# Editing a minibinder against ATP synthase subunit delta

The target is ATP synthase subunit delta from Lactobacillaceae.

Target sequence: MKLDNETIVHRYGKALFELAEEMKIRNKFHSELQEYKKVLQNEPQLKVFMSSNQISPEAKLKIMEILKKDSSKLMTNLLDMLYDYGRITSLEGIIDEFDRLNDEFEKTVRASVITAIELDEERKQKLASSFANVVGAKKVIIDPIVDPGIIGGVILKSESYIYDGSIKTKIARIKRLLLK

Starting binder: MMTFAEAFKKFFEIAALLEKSPNDEELQEAYRKQEKILTDVGLEAIKNQFSEIRKKNGKHFFQ

A model of the two together, with the target as the first chain:
Amino acid sequence: MKLDNETIVHRYGKALFELAEEMKIRNKFHSELQEYKKVLQNEPQLKVFMSSNQISPEAKLKIMEILKKDSSKLMTNLLDMLYDYGRITSLEGIIDEFDRLNDEFEKTVRASVITAIELDEERKQKLASSFANVVGAKKVIIDPIVDPGIIGGVILKSESYIYDGSIKTKIARIKRLLLK
Amino acid sequence: MMTFAEAFKKFFEIAALLEKSPNDEELQEAYRKQEKILTDVGLEAIKNQFSEIRKKNGKHFFQ
């Protein structure tokens, strides 16, 4: 039977969130965790490496040294604990649970924003603020996606709300009107 | 250049052969060599990821 990963993720994520908030480093630690999440997503073989019984402890410790380099004390302690208990493969899930708790804490809405060209940081912030007002959220986190196929304008998607203000869609609406 | 995934494939192939012939000194040597290659490839991949991510966040890579 598989180890109960859902319980590990929930327990560790909650403990980390409460500790980071008590230490007044919640936002800084959240940013650090996102760096590790990106590494895990971009290097999926890392999980296989750390979980393989065929790979020596010496080799695994070399990887752990790089993971801990320039990390915060809390991140270092987390990595050491997960390694010692053989739970490194749960790290991404733990980060996701921390994110869930952080979003609830801040009443945060996550949205994908699709544009034809890359948005600068000023435009991202203005768009996030405008959308927050529209949906009644305290904060909106933008995931920018560039798709030249929309031609221009913006498409904004969240879990429960979609706004399509793209030029592609406006042209498609005009074509439908002209056909009848 | 060998990717992390390619190095893993070779490593597990050698490990499977060694499991069938555990006293084969040539396979033992190949296993140790391939584990080193796999580890080195993994180290570089992780270093490069952190360097790129932290550069975008305004952190600087030490040489």

All structures and outcomes here are computed predictions, not measurements.

## Round 1: F8I+F11W+K59R

F8I+F11W+K59R is less likely to bind, by the model, than the starting design, which remains the reference for comparison. On the binder's first helix, Ile8 loses the contact Phe8 had with target Phe49, while Trp11 adds target Ser52. Loop residue Arg59 keeps the salt bridge to target Glu35. No single edit can be blamed.

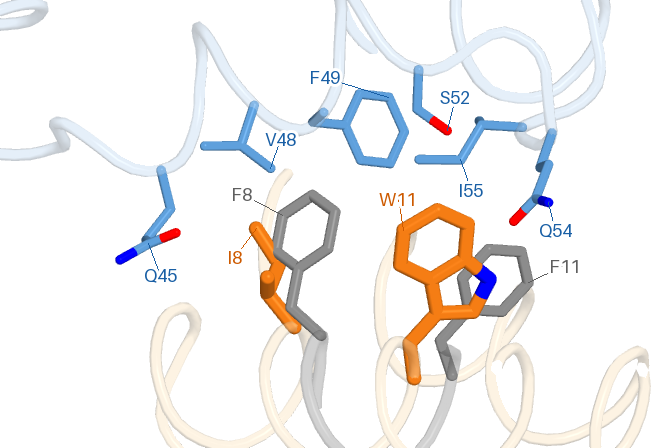
F8I and F11W near target Phe49, Ser52 and Gln54, with old side chains gray, new ones orange and target residues blue. In every panel, a dashed line is a polar contact in that particular model; only those that persist from model to model count as bonds in the text.

## Round 2: K47M

K47M leaves predicted binding about the same and is not kept. On the second helix, methionine rests against target Ile66, which lysine only grazed, but binder Gln49 loses its hydrogen bond to target Glu43.

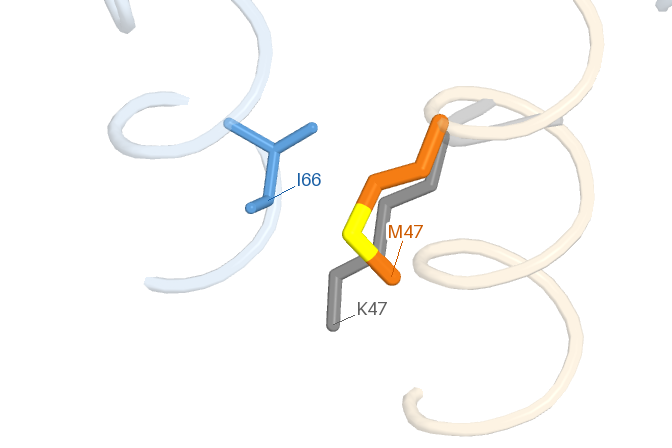
K47M beside target Ile66.

## Round 3: A5D+F11Y+T39Q

The model finds A5D+F11Y+T39Q far less likely to bind. Originally, binder Ala5 meets target Gln45, Phe11 meets target Gln54 and Ile55, and Thr39 meets target Ala59 and Lys62. The variant cannot be placed reliably, so contacts offer no explanation.

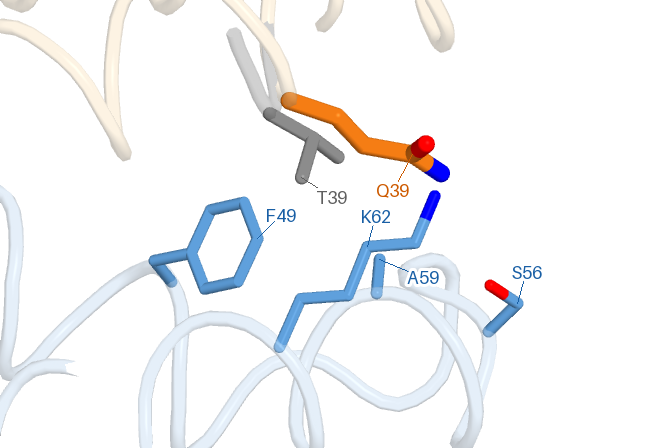
T39Q near target Ala59 and Lys62.

## Round 4: F4T+F12W+Q49L

F4T+F12W+Q49L lowers the modelled chance of binding. Thr4 hydrogen-bonds to target Glu43 but gives up the ring's packing on target Leu46 and Phe49. Trp12 trades target Val48 for Ser52, and Leu49 cannot make glutamine's hydrogen bonds to target Asn42 and Glu43. Any of these losses could matter.

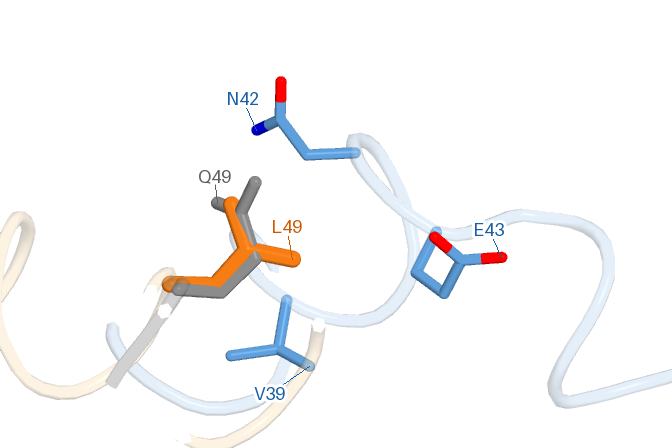
Q49L near target Val39, Asn42 and Glu43.

## Round 5: K47Q+F62K+Q63N

K47Q+F62K+Q63N is more likely to bind, by the model, and becomes the reference. The contacts do not show why. Gln47 only brushes target Ile66 and Lys69, and binder loop positions 62 and 63 have no lasting hold on the target before or after.

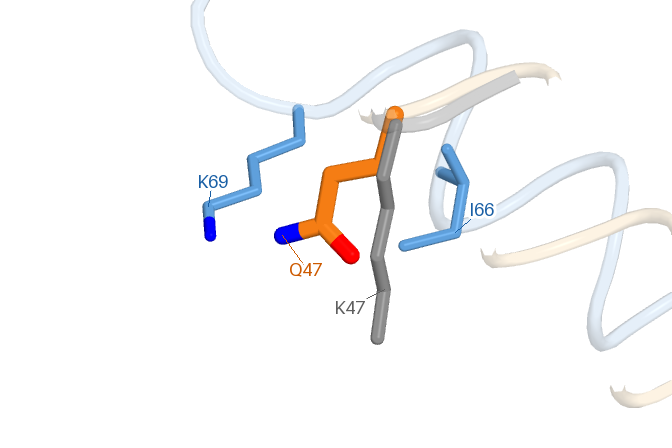
K47Q near target Ile66 and Lys69.

## Round 6: F4G

With F4G, predicted binding becomes less likely. Binder Phe4 lies against target Gln45, Leu46 and Phe49, whereas glycine has no side chain to offer, and neighboring Ala5 also loses target Gln45. The ring probably anchors this end of the first helix.

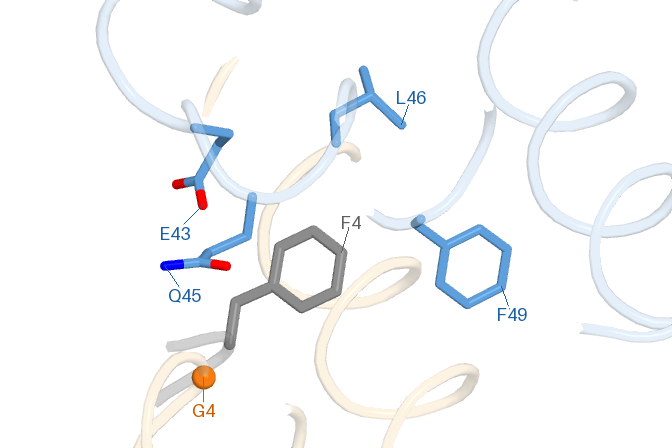
F4G near target Gln45, Leu46 and Phe49.

## Round 7: E35K

E35K is far less likely to bind, by the model. Binder Glu35 hydrogen-bonds to both the backbone and side chain of target Ser56, while the lysine variant finds no dependable pose. Lysine's charged tip cannot accept hydrogen bonds, which may be what this target loop needs.

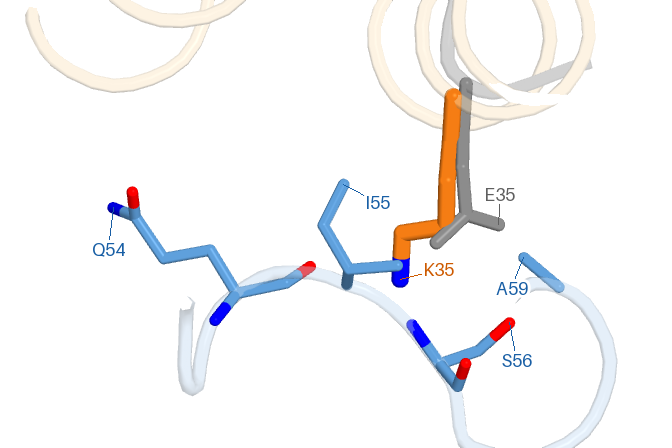
E35K, laid onto the earlier design's pose, near target Ser56 and Ala59.

## Round 8: A15S+A45M+F50V

Binding is predicted to be much less likely with A15S+A45M+F50V. The two alanines hardly reach the target, but binder Phe50 spans target Glu35, Tyr36, Val39 and Leu67. Shrinking that ring is the natural suspect, though with several edits and no trustworthy pose, this is a guess.

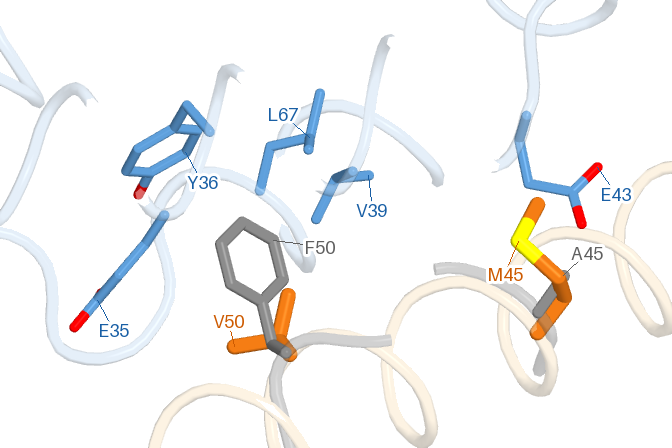
F50V and A45M near target Tyr36, Val39, Glu43 and Leu67.

## Round 9: F4L

F4L makes binding less likely in the model. Leucine keeps target Gln45 but loses Leu46 and Phe49. Hydrophobicity alone seems insufficient here, and phenylalanine's reach and flat shape probably matter.

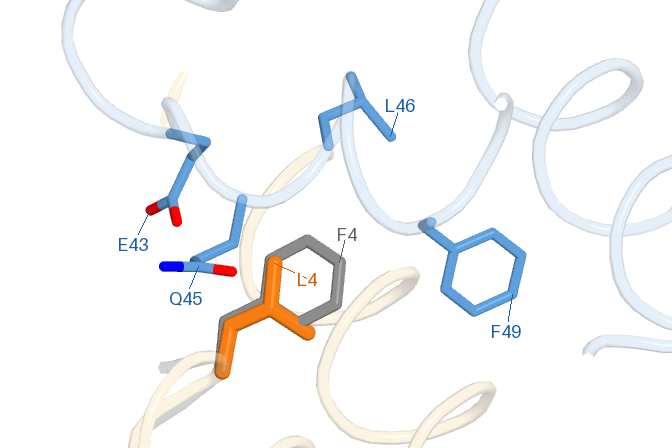
F4L near target Gln45, Leu46 and Phe49.

## Round 10: F4Y+F50M+I53V

The modelled chance of binding falls sharply with F4Y+F50M+I53V. Tyr4 keeps only target Gln45, perhaps because its hydroxyl suits the nonpolar patch poorly. Met50 loses target Glu35 and Leu67, and the shorter Val53 loses target Val39. Packing thins on both helices, but the effects cannot be separated.

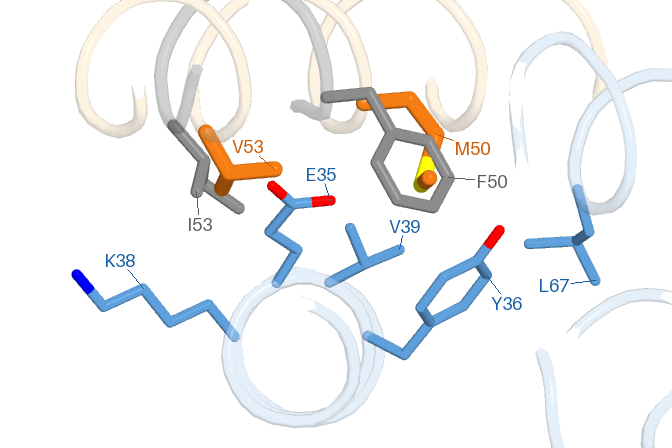
F50M and I53V near target Glu35, Val39 and Leu67.

## Round 11: F8L

By the model, F8L is more likely to bind, so it becomes the reference. Leucine keeps target Gln45 and Val48 and loses Phe49, so added contact does not explain the gain. It may simply fit more comfortably. Isoleucine touches the same residues in round 1, but other edits there obscure its effect.

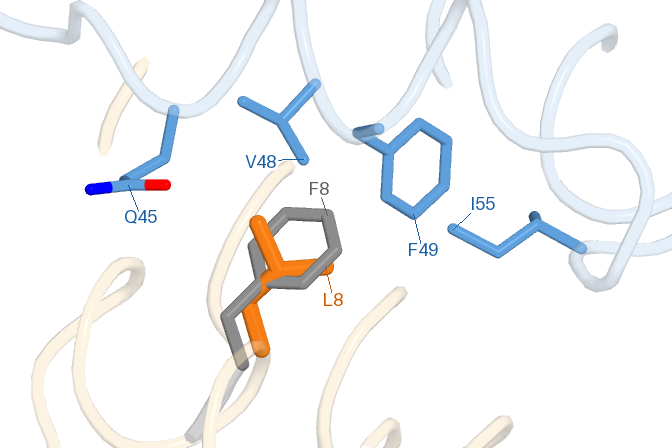
F8L near target Gln45, Val48 and Phe49.

## Round 12: L8A+Q47E+Q49E

L8A+Q47E+Q49E is about as likely to bind as the reference, by the model, and is set aside. Ala8 loses target Val48. Glu47 trades packing on target Ile66 for a salt bridge to Lys69, while Glu49 puts a like charge beside target Glu43, where glutamine made a hydrogen bond. Gains and losses may cancel.

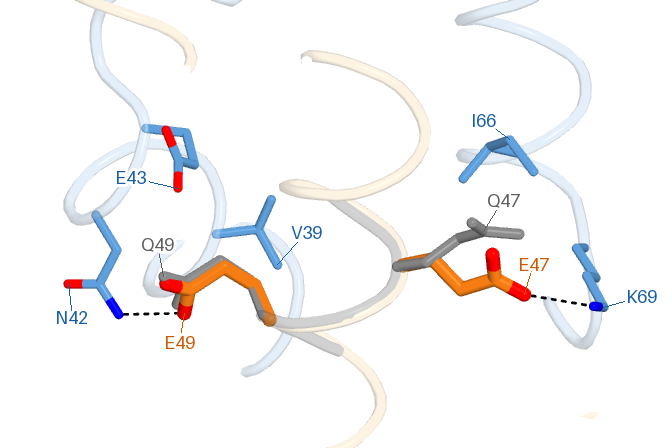
Q49E and Q47E near target Asn42, Glu43, Ile66 and Lys69.

## Round 13: A45D

A45D makes little difference to predicted binding, and the reference stands. Aspartate brings a negative charge near target Glu43, which alanine scarcely touched, and binder Gln49 loses hold of that residue. This peripheral position may be exposed enough to tolerate the repulsion.

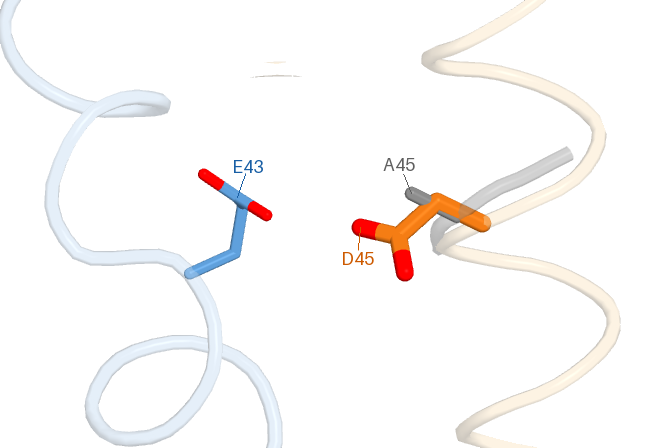
A45D beside target Glu43.

## Round 14: F12W+A45R+I46M

The model rates F12W+A45R+I46M far less likely to bind. Arg45 gains a salt bridge to target Glu43, but Trp12 loses target Ser52 and Gln54. Met46 leaves the target Leu46, Ile63 and Ile66 cluster that isoleucine occupied, contacting Val39 and Glu43 instead. The lost packing plausibly outweighs the charge pair.

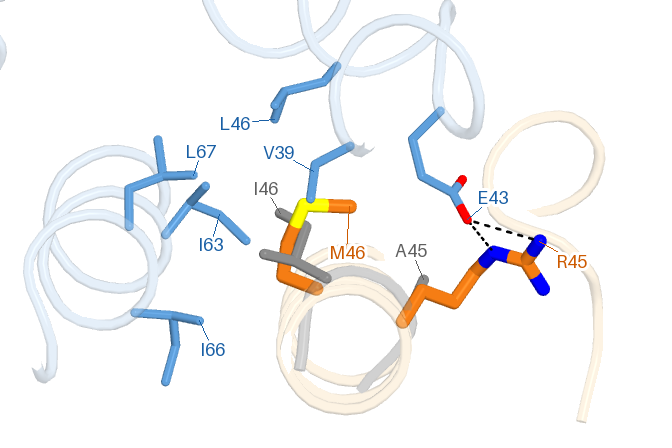
I46M and A45R near target Glu43, Leu46, Ile63 and Ile66.

## Round 15: F12A+E35H+L43Y

Predicted binding holds roughly level with F12A+E35H+L43Y, which is not adopted. Ala12 gives up the ring's contacts, and Tyr43 trades target Ile63 for Lys62, which also gains a salt bridge from binder Asp40. His35 keeps the hydrogen bond to target Ser56's backbone. Histidine can act as an acceptor, which may be why it is tolerated here while lysine is not.

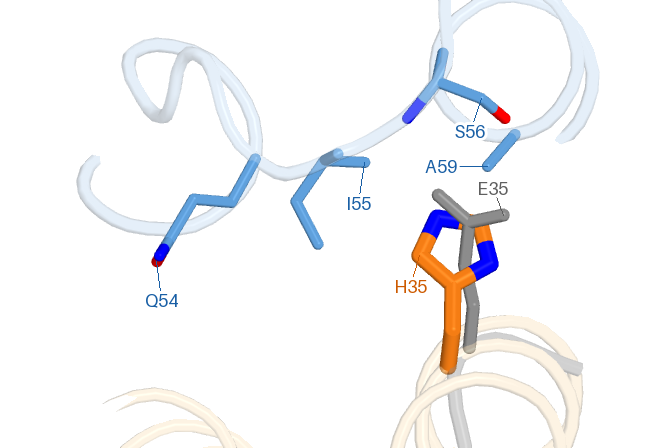
E35H near target Ile55 and Ser56.

## Round 16: V41A+L43A+I53Y

V41A+L43A+I53Y raises the modelled likelihood of binding and becomes the reference. Binder position 41 stays off the interface, and Ala43 keeps target Ile66 but loses Ile63. Tyr53 lies along target Gln34, Glu35 and Lys38, gaining Gln34 and losing Val39, while binder Arg54 adds a salt bridge to target Asp70. Tyrosine plausibly suits that polar surface, but its contribution is not isolated.

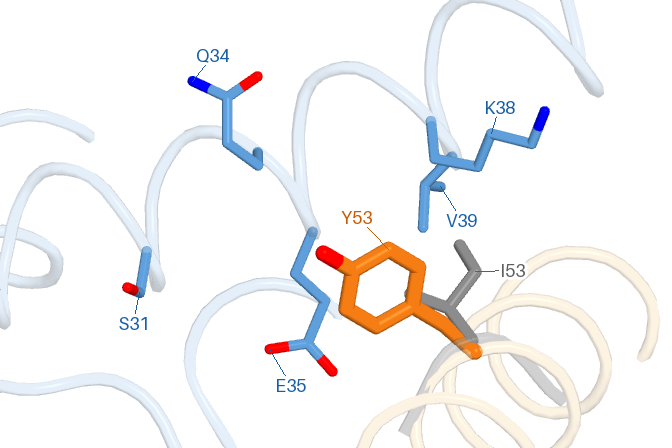
I53Y near target Gln34, Glu35 and Lys38.

## Round 17: L38P

L38P leaves the design far less likely to bind, by the model. Binder Leu38 sits against target Phe49 and Ile55, whereas proline only skims Phe49. Proline also lacks the backbone NH that a helix relies on, so it may distort the second helix.

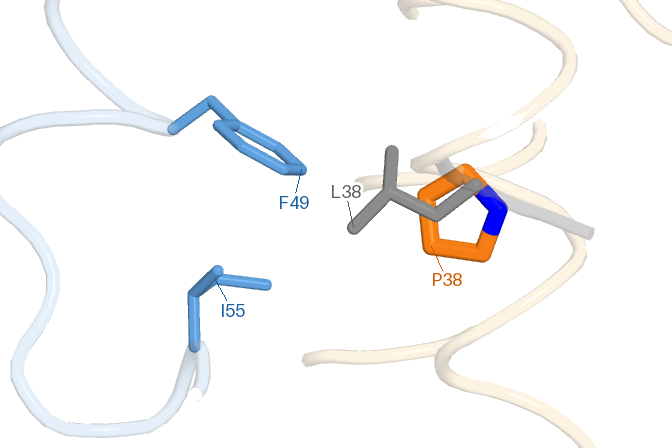
L38P near target Phe49 and Ile55.

## Round 18: Q47K+Y53I+K62F

The prediction is essentially unchanged for Q47K+Y53I+K62F, so the reference stays. Lys47 still meets target Ile66, Ile53 loses target Gln34, and Phe62 drops lysine's faint contacts. Binder Arg54 also loses its bridge to target Asp70. Since these edits restore starting residues, they caution against crediting the earlier gains to Gln47, Tyr53 or Lys62.

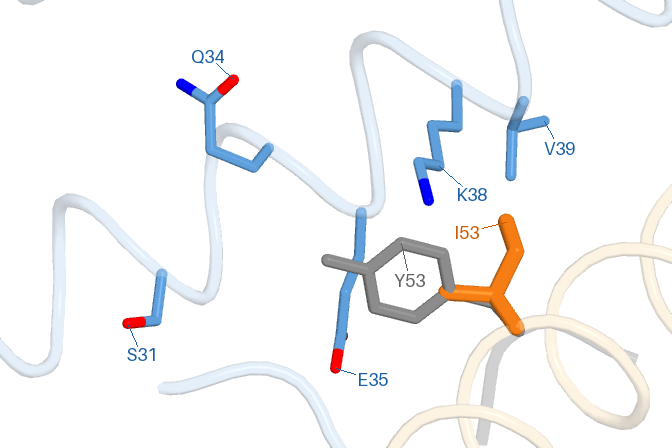
Y53I near target Gln34, Glu35 and Lys38.

## The final design

The best design comes from round 16 and carries F8L+V41A+L43A+K47Q+I53Y+F62K+Q63N. It has a confidently predicted interface and is far more likely to bind than the start, by the model.

Final binder: MMTFAEALKKFFEIAALLEKSPNDEELQEAYRKQEKILTDAGAEAIQNQFSEYRKKNGKHFKN

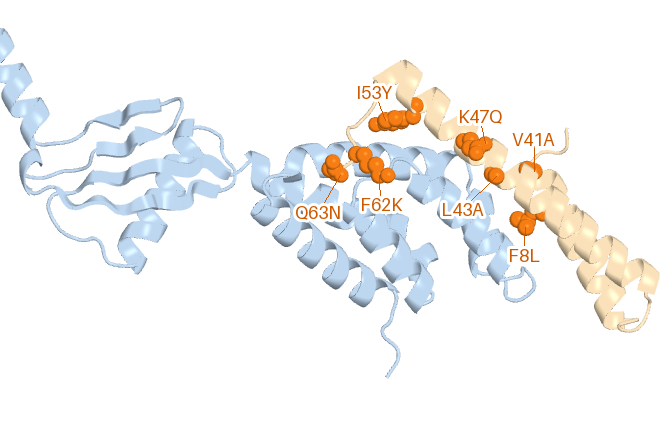
The final complex, with the target pale blue, the binder pale orange and side chains that differ from the start as orange spheres.

## What this target wants

The predictions favor well-fitted hydrophobic side chains over target Leu46, Phe49, Ile55, Ile63, Ile66 and Leu67. On the binder, single edits support phenylalanine at 4, leucine over phenylalanine at 8, and leucine over proline at 38. Ile46 and Phe50 also look important, though that evidence comes from combined edits.

Among polar contacts, the model favors a hydrogen-bond acceptor at binder position 35, facing target Ser56. The final design also keeps binder Gln49 bonded to target Asn42 and Glu43, and binder Arg54 paired with target Glu35 and Asp70. Binder positions 43, 45 and 47 appear more forgiving.

The predictions argue against lysine at binder position 35, proline within the second helix, replacing Phe4, and giving up central packing for a salt bridge at the edge.